# Editing a Helical Minibinder Against a VRR-NUC Domain Protein

A lone tyrosine stands out from the alanine-rich first helix of the target, a bacterial VRR-NUC domain-containing protein. Its broad ring follows a stretch of small side chains, which in turn follows a cluster of positive charges. All structures and changes in binding described here are computed, and none has been checked by experiment.

Target sequence: MKREKAIVRAILAYLNGLPGCAARKRWGGGYGVAGDPDITGCIGGRHFEFEVKRPGQRPTPLQARRIEEWRKAGAVVGVVESLEQARALLAEQGLIEKLPSRSDTSAIAGVYSKRGSVRQASARRTLRRIPPKAI

Starting binder, 82 residues: NNLTEEEKSERRFEMIAETMARKMKAILLSGTDAEKMRKQEKVYEEIAAENADDMDDDQKELLKEMYEANREYLIGKILAAQ

The predicted pose of the binder on its target:
């Protein structure tokens, strides 16, 4: 089972690698607001707040209250267990491109990486993938 | 500065993940779509191999997920432009 801290680190690194995105981990050393989400950030001018949990875990009642406070203030909010779920929350809001299909993306990646040769992508088929968990 | 083994492991993974994210972001700046896809895969494979002994199985899985997310971001942009 992946450690929650490692999941947070991976999400932060990914988000800060996206164009127009800045994300930070909240410091939890006893000086912050109790129950605030683990990740705060902005992409394309839109604020987001993500609570990170290992698969099968749920936010505490206090964490759930904080998430709702941020949602009411206009942030993109959610409880995420993975990079895929964090990505999907942003995609649902139109802040990054929605995935056409997992099989289509894998096939395209395979074509480009097979030989190391330079070639234009020709695959144009699309399919939808699994949405993230919502609060 | 006597870190626990857990704290050392977390710092190493943070550095590995940040390095990969920085390289993935730089790849997006130029080149053909084919070049970008190849560079993303090469960067992932190199970082994974170079740091294999410094990661546990869960961290290796997370690094792979980061690569997949970056690939999917790029493919999404490619397909949206068609």
């Amino acid at each position: 089972m992946k450690r929650e801290k490692a999941i947070v680190r991976a999400i932060l690194a990914y988000l800060n690698g996206l164009p127009g995105c800045a994300a930070r981990k909240r410091w939890g050393g006893g000086y912050g607001v109790a129950g605030d989400p683990d990740i705060t950030g902005c992409i394309g001018g839109r604020h987001f707040e993500f609570e990170v949990k290992r698969p099968g875990q749920r936010p505490t009642p206090l964490q759930a209250r904080r998430i709702e406070e941020w949602r009411k203030a206009g942030a993109v909010v959610g409880v995420v267990e993975s990079l895929e779920q964090a990505r999907a929350l942003l995609a649902e809001q139109g802040l990054i491109e929605k995935l056409p299909s997992r099989s289509d993306t894998s096939a395209i990646a395979g074509v480009y990486s097979k030989r190391g040769s330079v070639r234009q992508a020709s695959a144009r088929r699309t399919l939808r993938r699994i949405p993230p968990k919502a609060i | 500065n006597n870190l626990t083994e857990e704290e050392k492991s977390e710092r190493r993974f943070e550095m590995i993940a940040e390095t990969m994210a920085r390289k993935m972001k730089a790849i997006l700046l130029s080149g053909t779509d084919a070049e970008k896809m190849r560079k993303q895969e090469k960067v992932y494979e190199e970082i994974a191999a170079e740091n294999a002994d410094d990661m546990d199985d869960d961290q290796k899985e997370l690094l792979k997920e980061m690569y997949e997310a970056n690939r999917e971001y790029l493919i999404g942009k490619i397909l949206a432009a068609q």

The binder's first and third helices lie along the target helix bearing this tyrosine, Tyr14, while its second helix reaches target Tyr112. Each mutant is made by editing the incumbent, the best binder so far, and is compared with it.

## Glu68Gln and Glu72Tyr

Our model suggests that Glu68Gln with Glu72Tyr has little effect on recognition of the target. The glutamates had formed salt bridges with target Arg102. Now Gln68 finds no lasting partner, while Tyr72 rests on target Leu99 and Thr105. The binder shifts, and its Asp56 pairs with target Arg3, which may offset the loss. The starting design remains the incumbent.

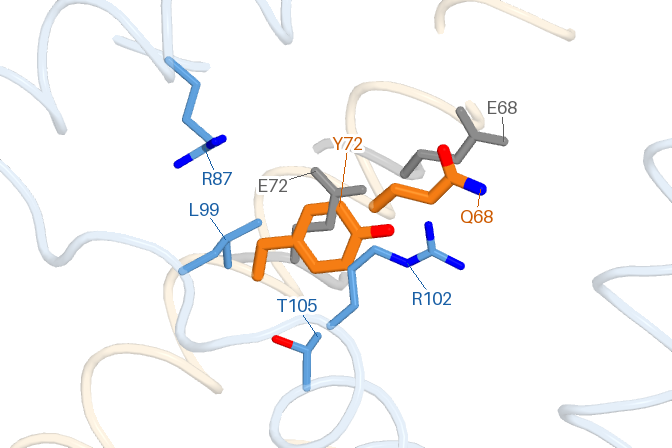
Glu68Gln and Glu72Tyr, with old side chains gray and new ones orange, beside target Leu99, Arg102 and Thr105 in blue. The close-ups each come from a single predicted structure, whose polar contacts are dashed; a bond that most other predictions lack is treated as absent in the text.

## Leu62Tyr and Asn70Glu

Provided Leu62Tyr and Asn70Glu are present, the binder's hold is predicted to loosen greatly. In the incumbent, Leu62 nestles among target Lys2, Ala6, Ile7 and Ala10, and Asn70 lies against target Tyr14. The mutant cannot be placed reliably, so contacts cannot show which edit is responsible. Neither is kept.

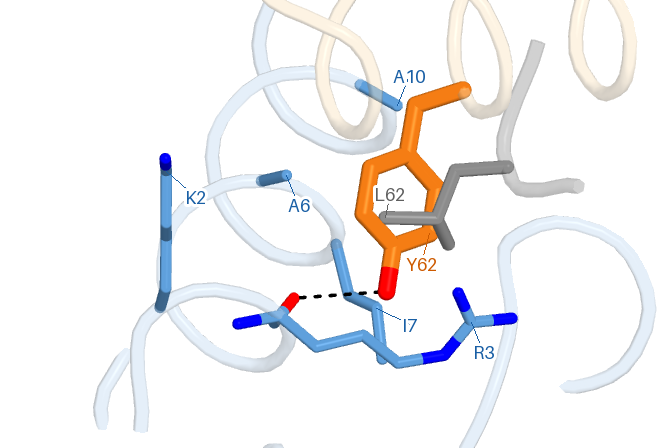
Leu62Tyr beside target Lys2, Ala6, Ile7 and Ala10.

## Glu72Gly and Tyr73Gln

Following Glu72Gly and Tyr73Gln, the binder is expected to bind more tightly. Gly72 gives up the salt bridge to target Arg102 and only grazes the surface. Where Tyr73 leaned on target Leu18, Pro19 and Ile96, Gln73 hydrogen-bonds to target Arg87 and the backbone of target Glu97. An amide both donates and accepts hydrogen bonds, which plausibly suits these partners, although the glycine may contribute too. This mutant becomes the incumbent.

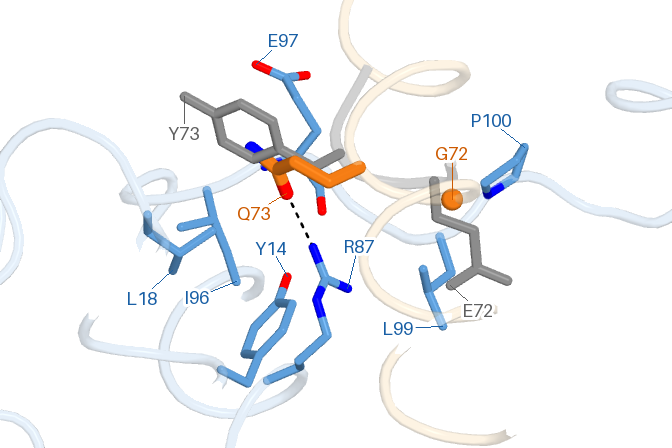
Glu72Gly and Tyr73Gln near target Arg87, Ile96, Glu97 and Leu99.

## Arg38Thr and Leu62Tyr

Applied to the incumbent, Arg38Thr and Leu62Tyr strongly disfavor predicted binding. Position 38 has no stable contact before or after. Tyr62 still meets target Ala6, Ile7 and Ala10, but exchanges contact with target Lys2 for a hydrogen bond to Arg3. Since both mutants carrying Tyr62 fare badly, the ring probably fits this surface poorly. The edits are dropped.

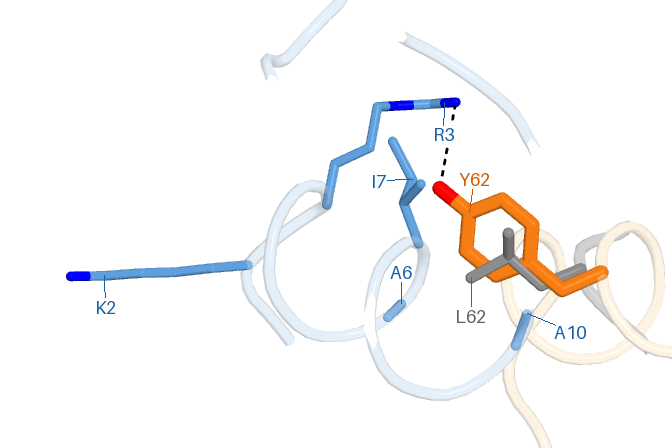
Leu62Tyr with target Arg3, Ala6, Ile7 and Ala10.

## Glu68Tyr and Gly76Asn

Our model suggests that Glu68Tyr with Gly76Asn greatly hinders recognition. Both positions were largely idle. Now Tyr68 lies against target Arg102, and Asn76 hydrogen-bonds to target Glu97 and the Lys98 backbone. However, the binder shifts, separating its Lys25, Asn70 and Gln73 from target Gly17, Tyr14 and Arg87, respectively. The new contacts may cost more than they return, and the incumbent stands.

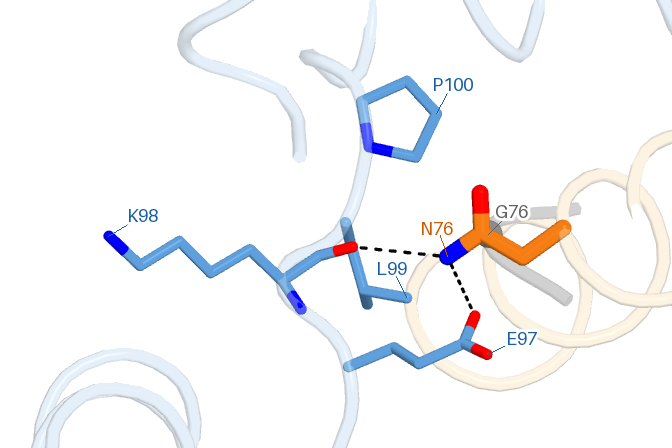
Gly76Asn beside target Glu97, Lys98 and Pro100.

## Gly72Glu and Gln73His

With Gly72Glu and Gln73His present, the modelled hold loosens sharply. The restored Glu72 forms a salt bridge with target Arg87, while His73 rests on target Leu18 and Ile96 without the glutamine's hydrogen bonds. The pose also moves. This supports the pairing of Gly72 with Gln73, which is retained, but does not separate their contributions.

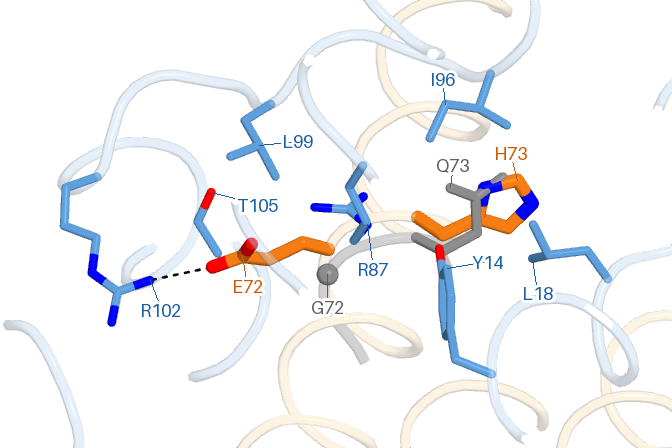
Gly72Glu and Gln73His among target Leu18, Arg87, Ile96 and Leu99.

## Glu61Gln and Asn70Ser

Following Glu61Gln and Asn70Ser, the binder is predicted to bind far less tightly. Neutral Gln61 loses the salt bridge to target Lys2, and the short Ser70 scarcely reaches target Tyr14, on which asparagine rested. Lost charge, lost reach or both could explain the decline, and neither edit is kept.

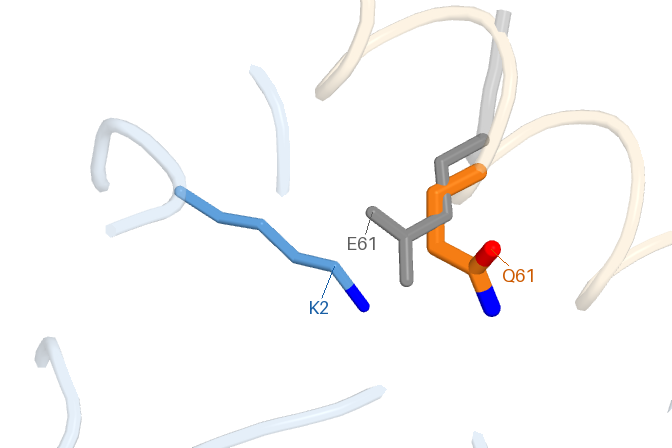
Glu61Gln beside target Lys2.

## Leu62Met and Ala81Leu

Applied to the incumbent, Leu62Met and Ala81Leu strongly disfavor computed binding. Position 81 makes no lasting contact in either form. Met62 keeps target Lys2, Ala6 and Ala10 but loses Ile7, and binder Ala21 parts from target Ala13. Methionine is also hydrophobic, so leucine's branched shape may matter here. The incumbent is unchanged.

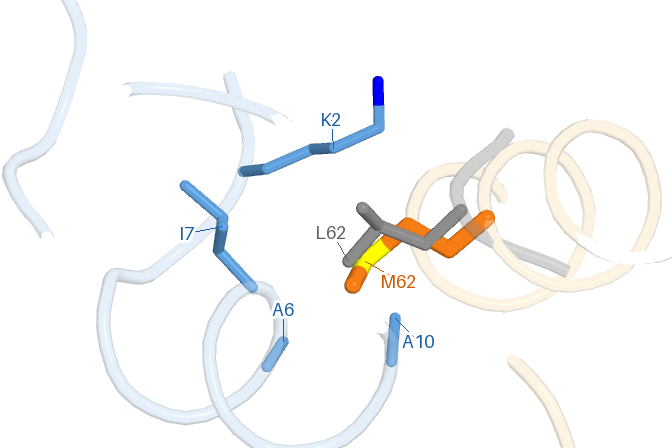
Leu62Met among target Lys2, Ala6, Ile7 and Ala10.

## Glu41Ile and Leu79Phe

Our model suggests that Glu41Ile with Leu79Phe hinders recognition. Neither residue at position 41 engages the target steadily. Phe79 stays on target Ile108, as leucine did, but trades target Asp104 for Pro100. This modest rearrangement does not clearly explain the result, and the edits are set aside.

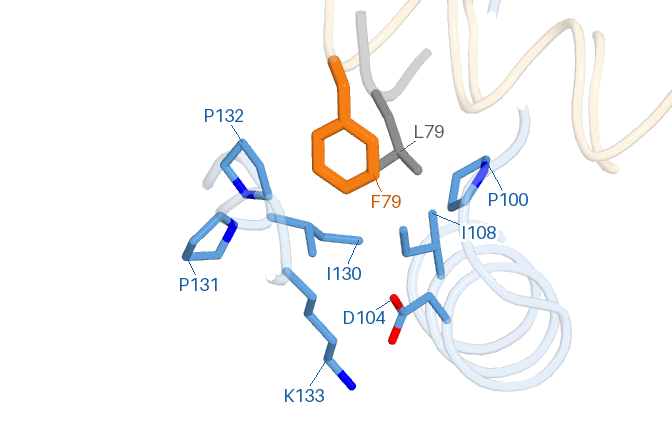
Leu79Phe near target Pro100, Asp104 and Ile108.

## Ala17Leu and Glu45Ser

Provided Ala17Leu and Glu45Ser are present, the binder's hold is expected to tighten. Ala17 only brushed target Ala13, whereas Leu17 spans target Arg9, Ala10 and Ala13. Small target side chains leave room for a larger hydrophobic partner, so leucine is the likelier cause, though it is not tested alone. Position 45 has no firm contact either way. Elsewhere, binder Glu10 gains a salt bridge to target Lys5, and binder Met66 leaves target Ala10 and Leu83. Both edits enter the incumbent.

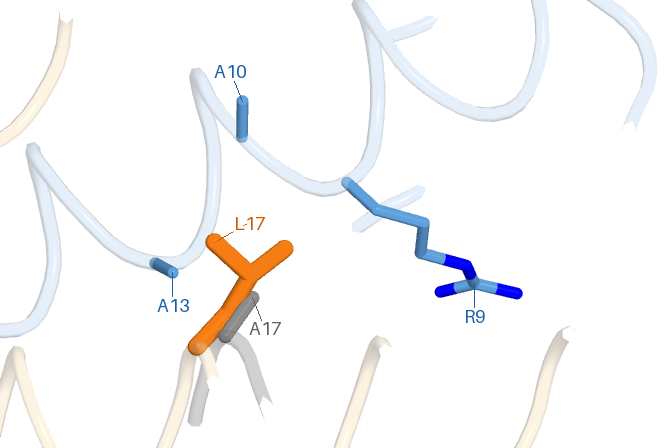
Ala17Leu beside target Arg9, Ala10 and Ala13.

## Glu10Tyr and Gln82His

Following Glu10Tyr and Gln82His, predicted binding is much weaker. Glu10 had touched target Met1 and paired with target Lys5, while the terminal Gln82 had no regular partner. Removing the charge is a reasonable suspect, but the mutant yields no trustworthy pose in which to check this. It is discarded.

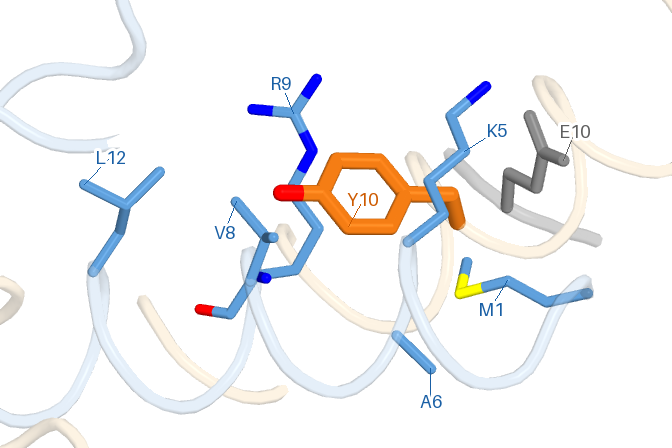
Glu10Tyr, laid onto the incumbent's pose, near target Met1, Lys5 and Arg9.

## Glu14Gly and Asn70His

Applied to the incumbent, Glu14Gly and Asn70His favor predicted binding. Gly14 surrenders a salt bridge to target Arg9, while His70 keeps asparagine's contact with target Tyr14 and extends to Gly17. As the pose adjusts, binder Glu10 switches from target Lys5 to Arg3, and binder Phe13 settles on target Ala6. The gain could come from the broader ring, the repositioning or both. This mutant becomes the incumbent.

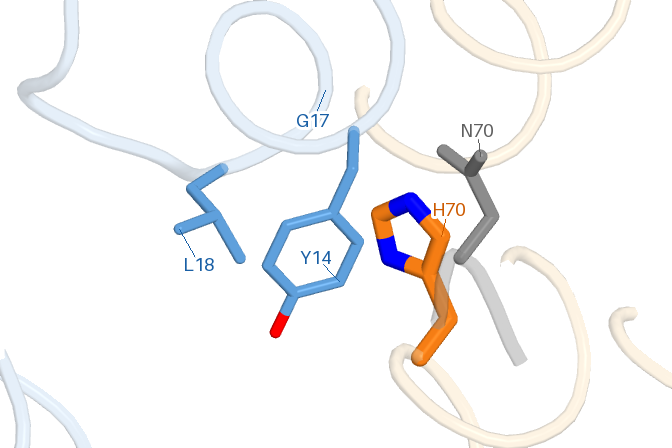
Asn70His beside target Tyr14, Gly17 and Leu18.

## Phe13Trp and Ile75Val

Our model suggests that Phe13Trp with Ile75Val hinders recognition. Trp13 reaches beyond target Ala6 to Met1 and Arg9 and hydrogen-bonds to the Ala6 backbone. Val75 retains isoleucine's partners, target Pro100, Thr105 and Ile108. The binder shifts, however, and its Glu6 and Glu10 lose target Arg3, which pairs with binder Asp58 instead. That exchange may outweigh the added contact, and the incumbent stands.

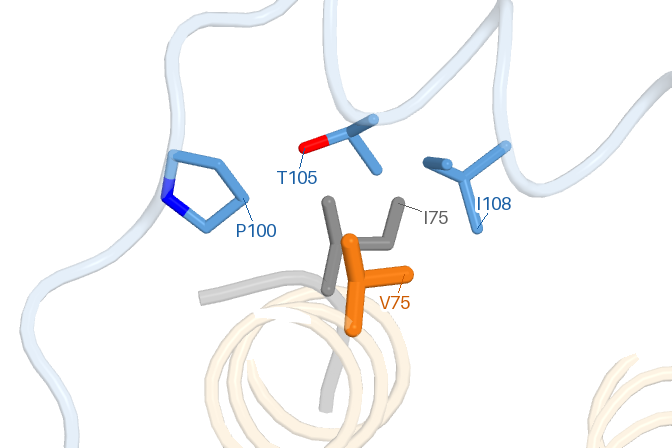
Ile75Val among target Pro100, Thr105 and Ile108.

## Arg38Gln and Lys42Phe

With Arg38Gln and Lys42Phe present, the binder's hold is predicted to stay about the same. Neither original residue contacts the target steadily. Gln38 merely skims target Tyr112, and Phe42 finds no partner. Binder Glu10 loses its bridge to target Arg3 at no evident cost. The edits are not adopted.

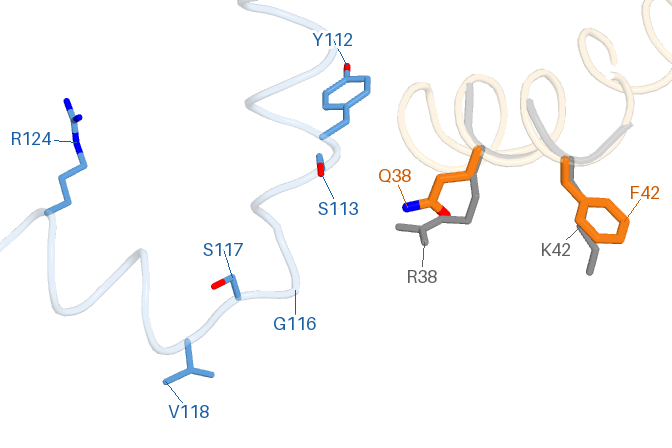
Arg38Gln and Lys42Phe with target Tyr112, Ser113 and Gly116.

## Glu10Gln and Arg11Leu

Following Glu10Gln and Arg11Leu, the binder is expected to bind less tightly. Gln10 replaces the salt bridge to target Arg3 with a backbone hydrogen bond to target Arg9, which position 11 only grazes before and after. In the shifted pose, binder Glu6 also loses its bridge to Arg3, and binder Asp58 and Glu61 no longer lie against target Lys2. Less negative charge may unsettle this end of the interface. Neither edit is kept.

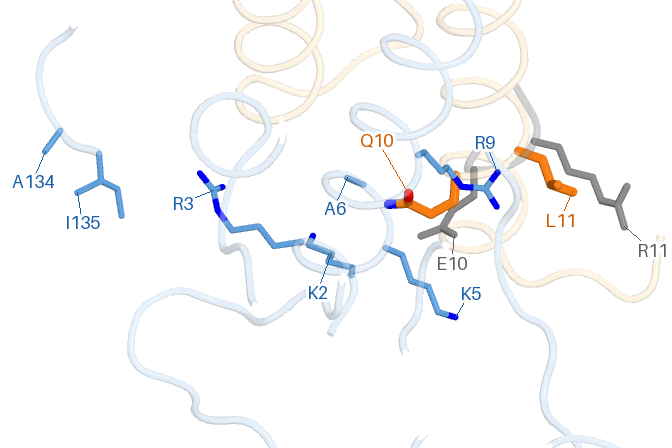
Glu10Gln and Arg11Leu near target Lys2, Arg3 and Arg9.

## Glu10Ala and Arg12Val

Applied to the incumbent, Glu10Ala and Arg12Val strongly disfavor modelled binding. Alanine cannot reproduce the salt bridge to target Arg3, while Arg12 had no stable contact to lose. No dependable pose emerges, so blaming the lost charge remains an inference, though one consistent with the other edits of Glu10. The incumbent stays.

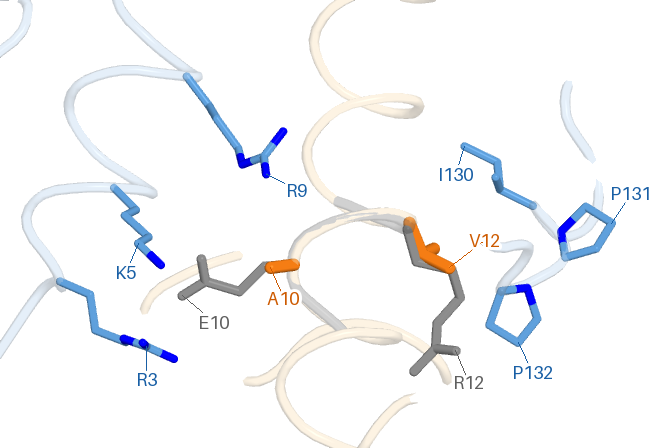
Glu10Ala and Arg12Val, laid onto the incumbent's pose, near target Arg3, Lys5 and Arg9.

## Lys25Arg and Leu62Gln

Our model suggests that Lys25Arg with Leu62Gln severely hinders recognition. Arg25 preserves contact with target Gly17 and adds a hydrogen bond to the backbone of target Asn16. Gln62, however, leaves target Ala6 and Ala10 and keeps only Lys2, while binder Phe13, Asp58 and Glu61 also lose packing. A polar amide is probably a poor match for alanine methyl groups. The edits are dropped.

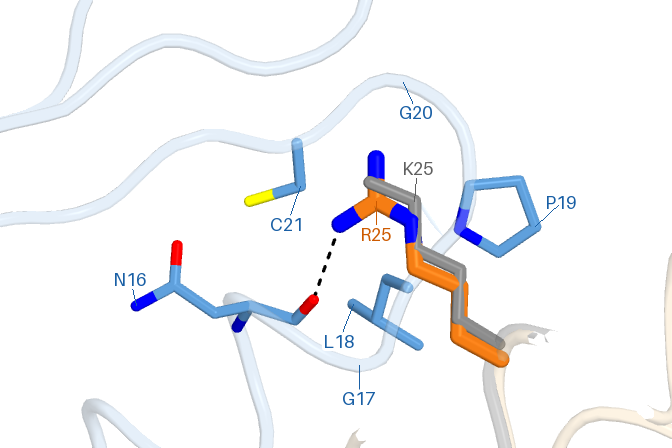
Lys25Arg beside target Asn16, Gly17 and Pro19.

## Leu3Ile and Lys8Ser

Provided Leu3Ile and Lys8Ser are present, the predicted hold remains much as it was. Position 3 lies in the binder's opening loop and position 8 in its first helix. Neither engages the target consistently before or after, which fits the outcome. The incumbent is retained.

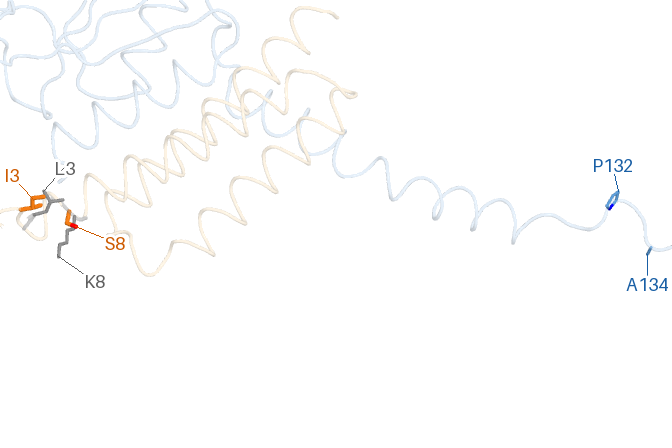
Leu3Ile and Lys8Ser with target Pro132 and Ala134.

## Leu28Ile and Glu46Asp

Following Leu28Ile and Glu46Asp, the binder is expected to bind about as tightly as the incumbent. Ile28 covers target Pro19 as leucine did, suggesting that the proline accepts either branched side chain. Position 46 stays out of the interface. Neither edit is carried forward.

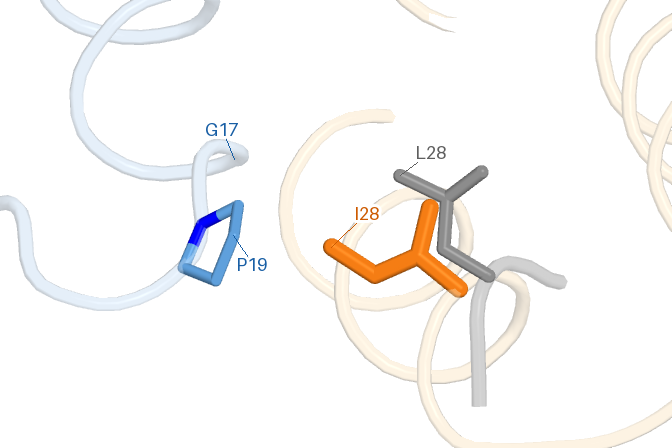
Leu28Ile beside target Gly17 and Pro19.

## The resulting design

The best design combines Glu14Gly, Ala17Leu, Glu45Ser, Asn70His, Glu72Gly and Tyr73Gln. It is predicted to bind far better than the starting design, and its interface is modelled with confidence.

Final sequence: NNLTEEEKSERRFGMILETMARKMKAILLSGTDAEKMRKQEKVYSEIAAENADDMDDDQKELLKEMYEAHRGQLIGKILAAQ

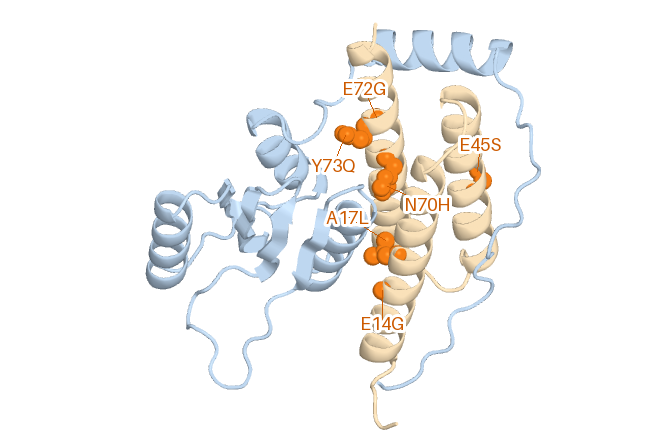
The final complex, with the target pale blue, the binder pale orange and side chains that differ from the start as orange spheres.

## What this target wants from a binder

The predictions favor hydrophobic side chains over the target's Ala6, Ala10 and Ala13, especially leucines at binder positions 17 and 62, supported by Phe13, Ala21 and Met66. Nearby they favor acids, with binder Glu6 and Glu10 facing target Arg3, and binder Glu61 and Glu65 facing target Lys2.

Farther along, they favor histidine at binder position 70, against target Tyr14 and Gly17. They also favor glycine at 72 together with glutamine at 73, whose amide can hydrogen-bond to target Arg87 and the Glu97 backbone. Binder position 28 accepts leucine or isoleucine over target Pro19, while the binder's hydrophobic Met37, Ile75, Ile78 and Leu79 surround target Ile108.

Because the edits come in pairs, preferences at single positions are inferences. With that caution, the predictions argue against tyrosine, methionine or glutamine at binder position 62, against removing the charge at 10 or 61, and against serine at 70. They also discourage adding bulk where its new contacts come at the expense of those already in place.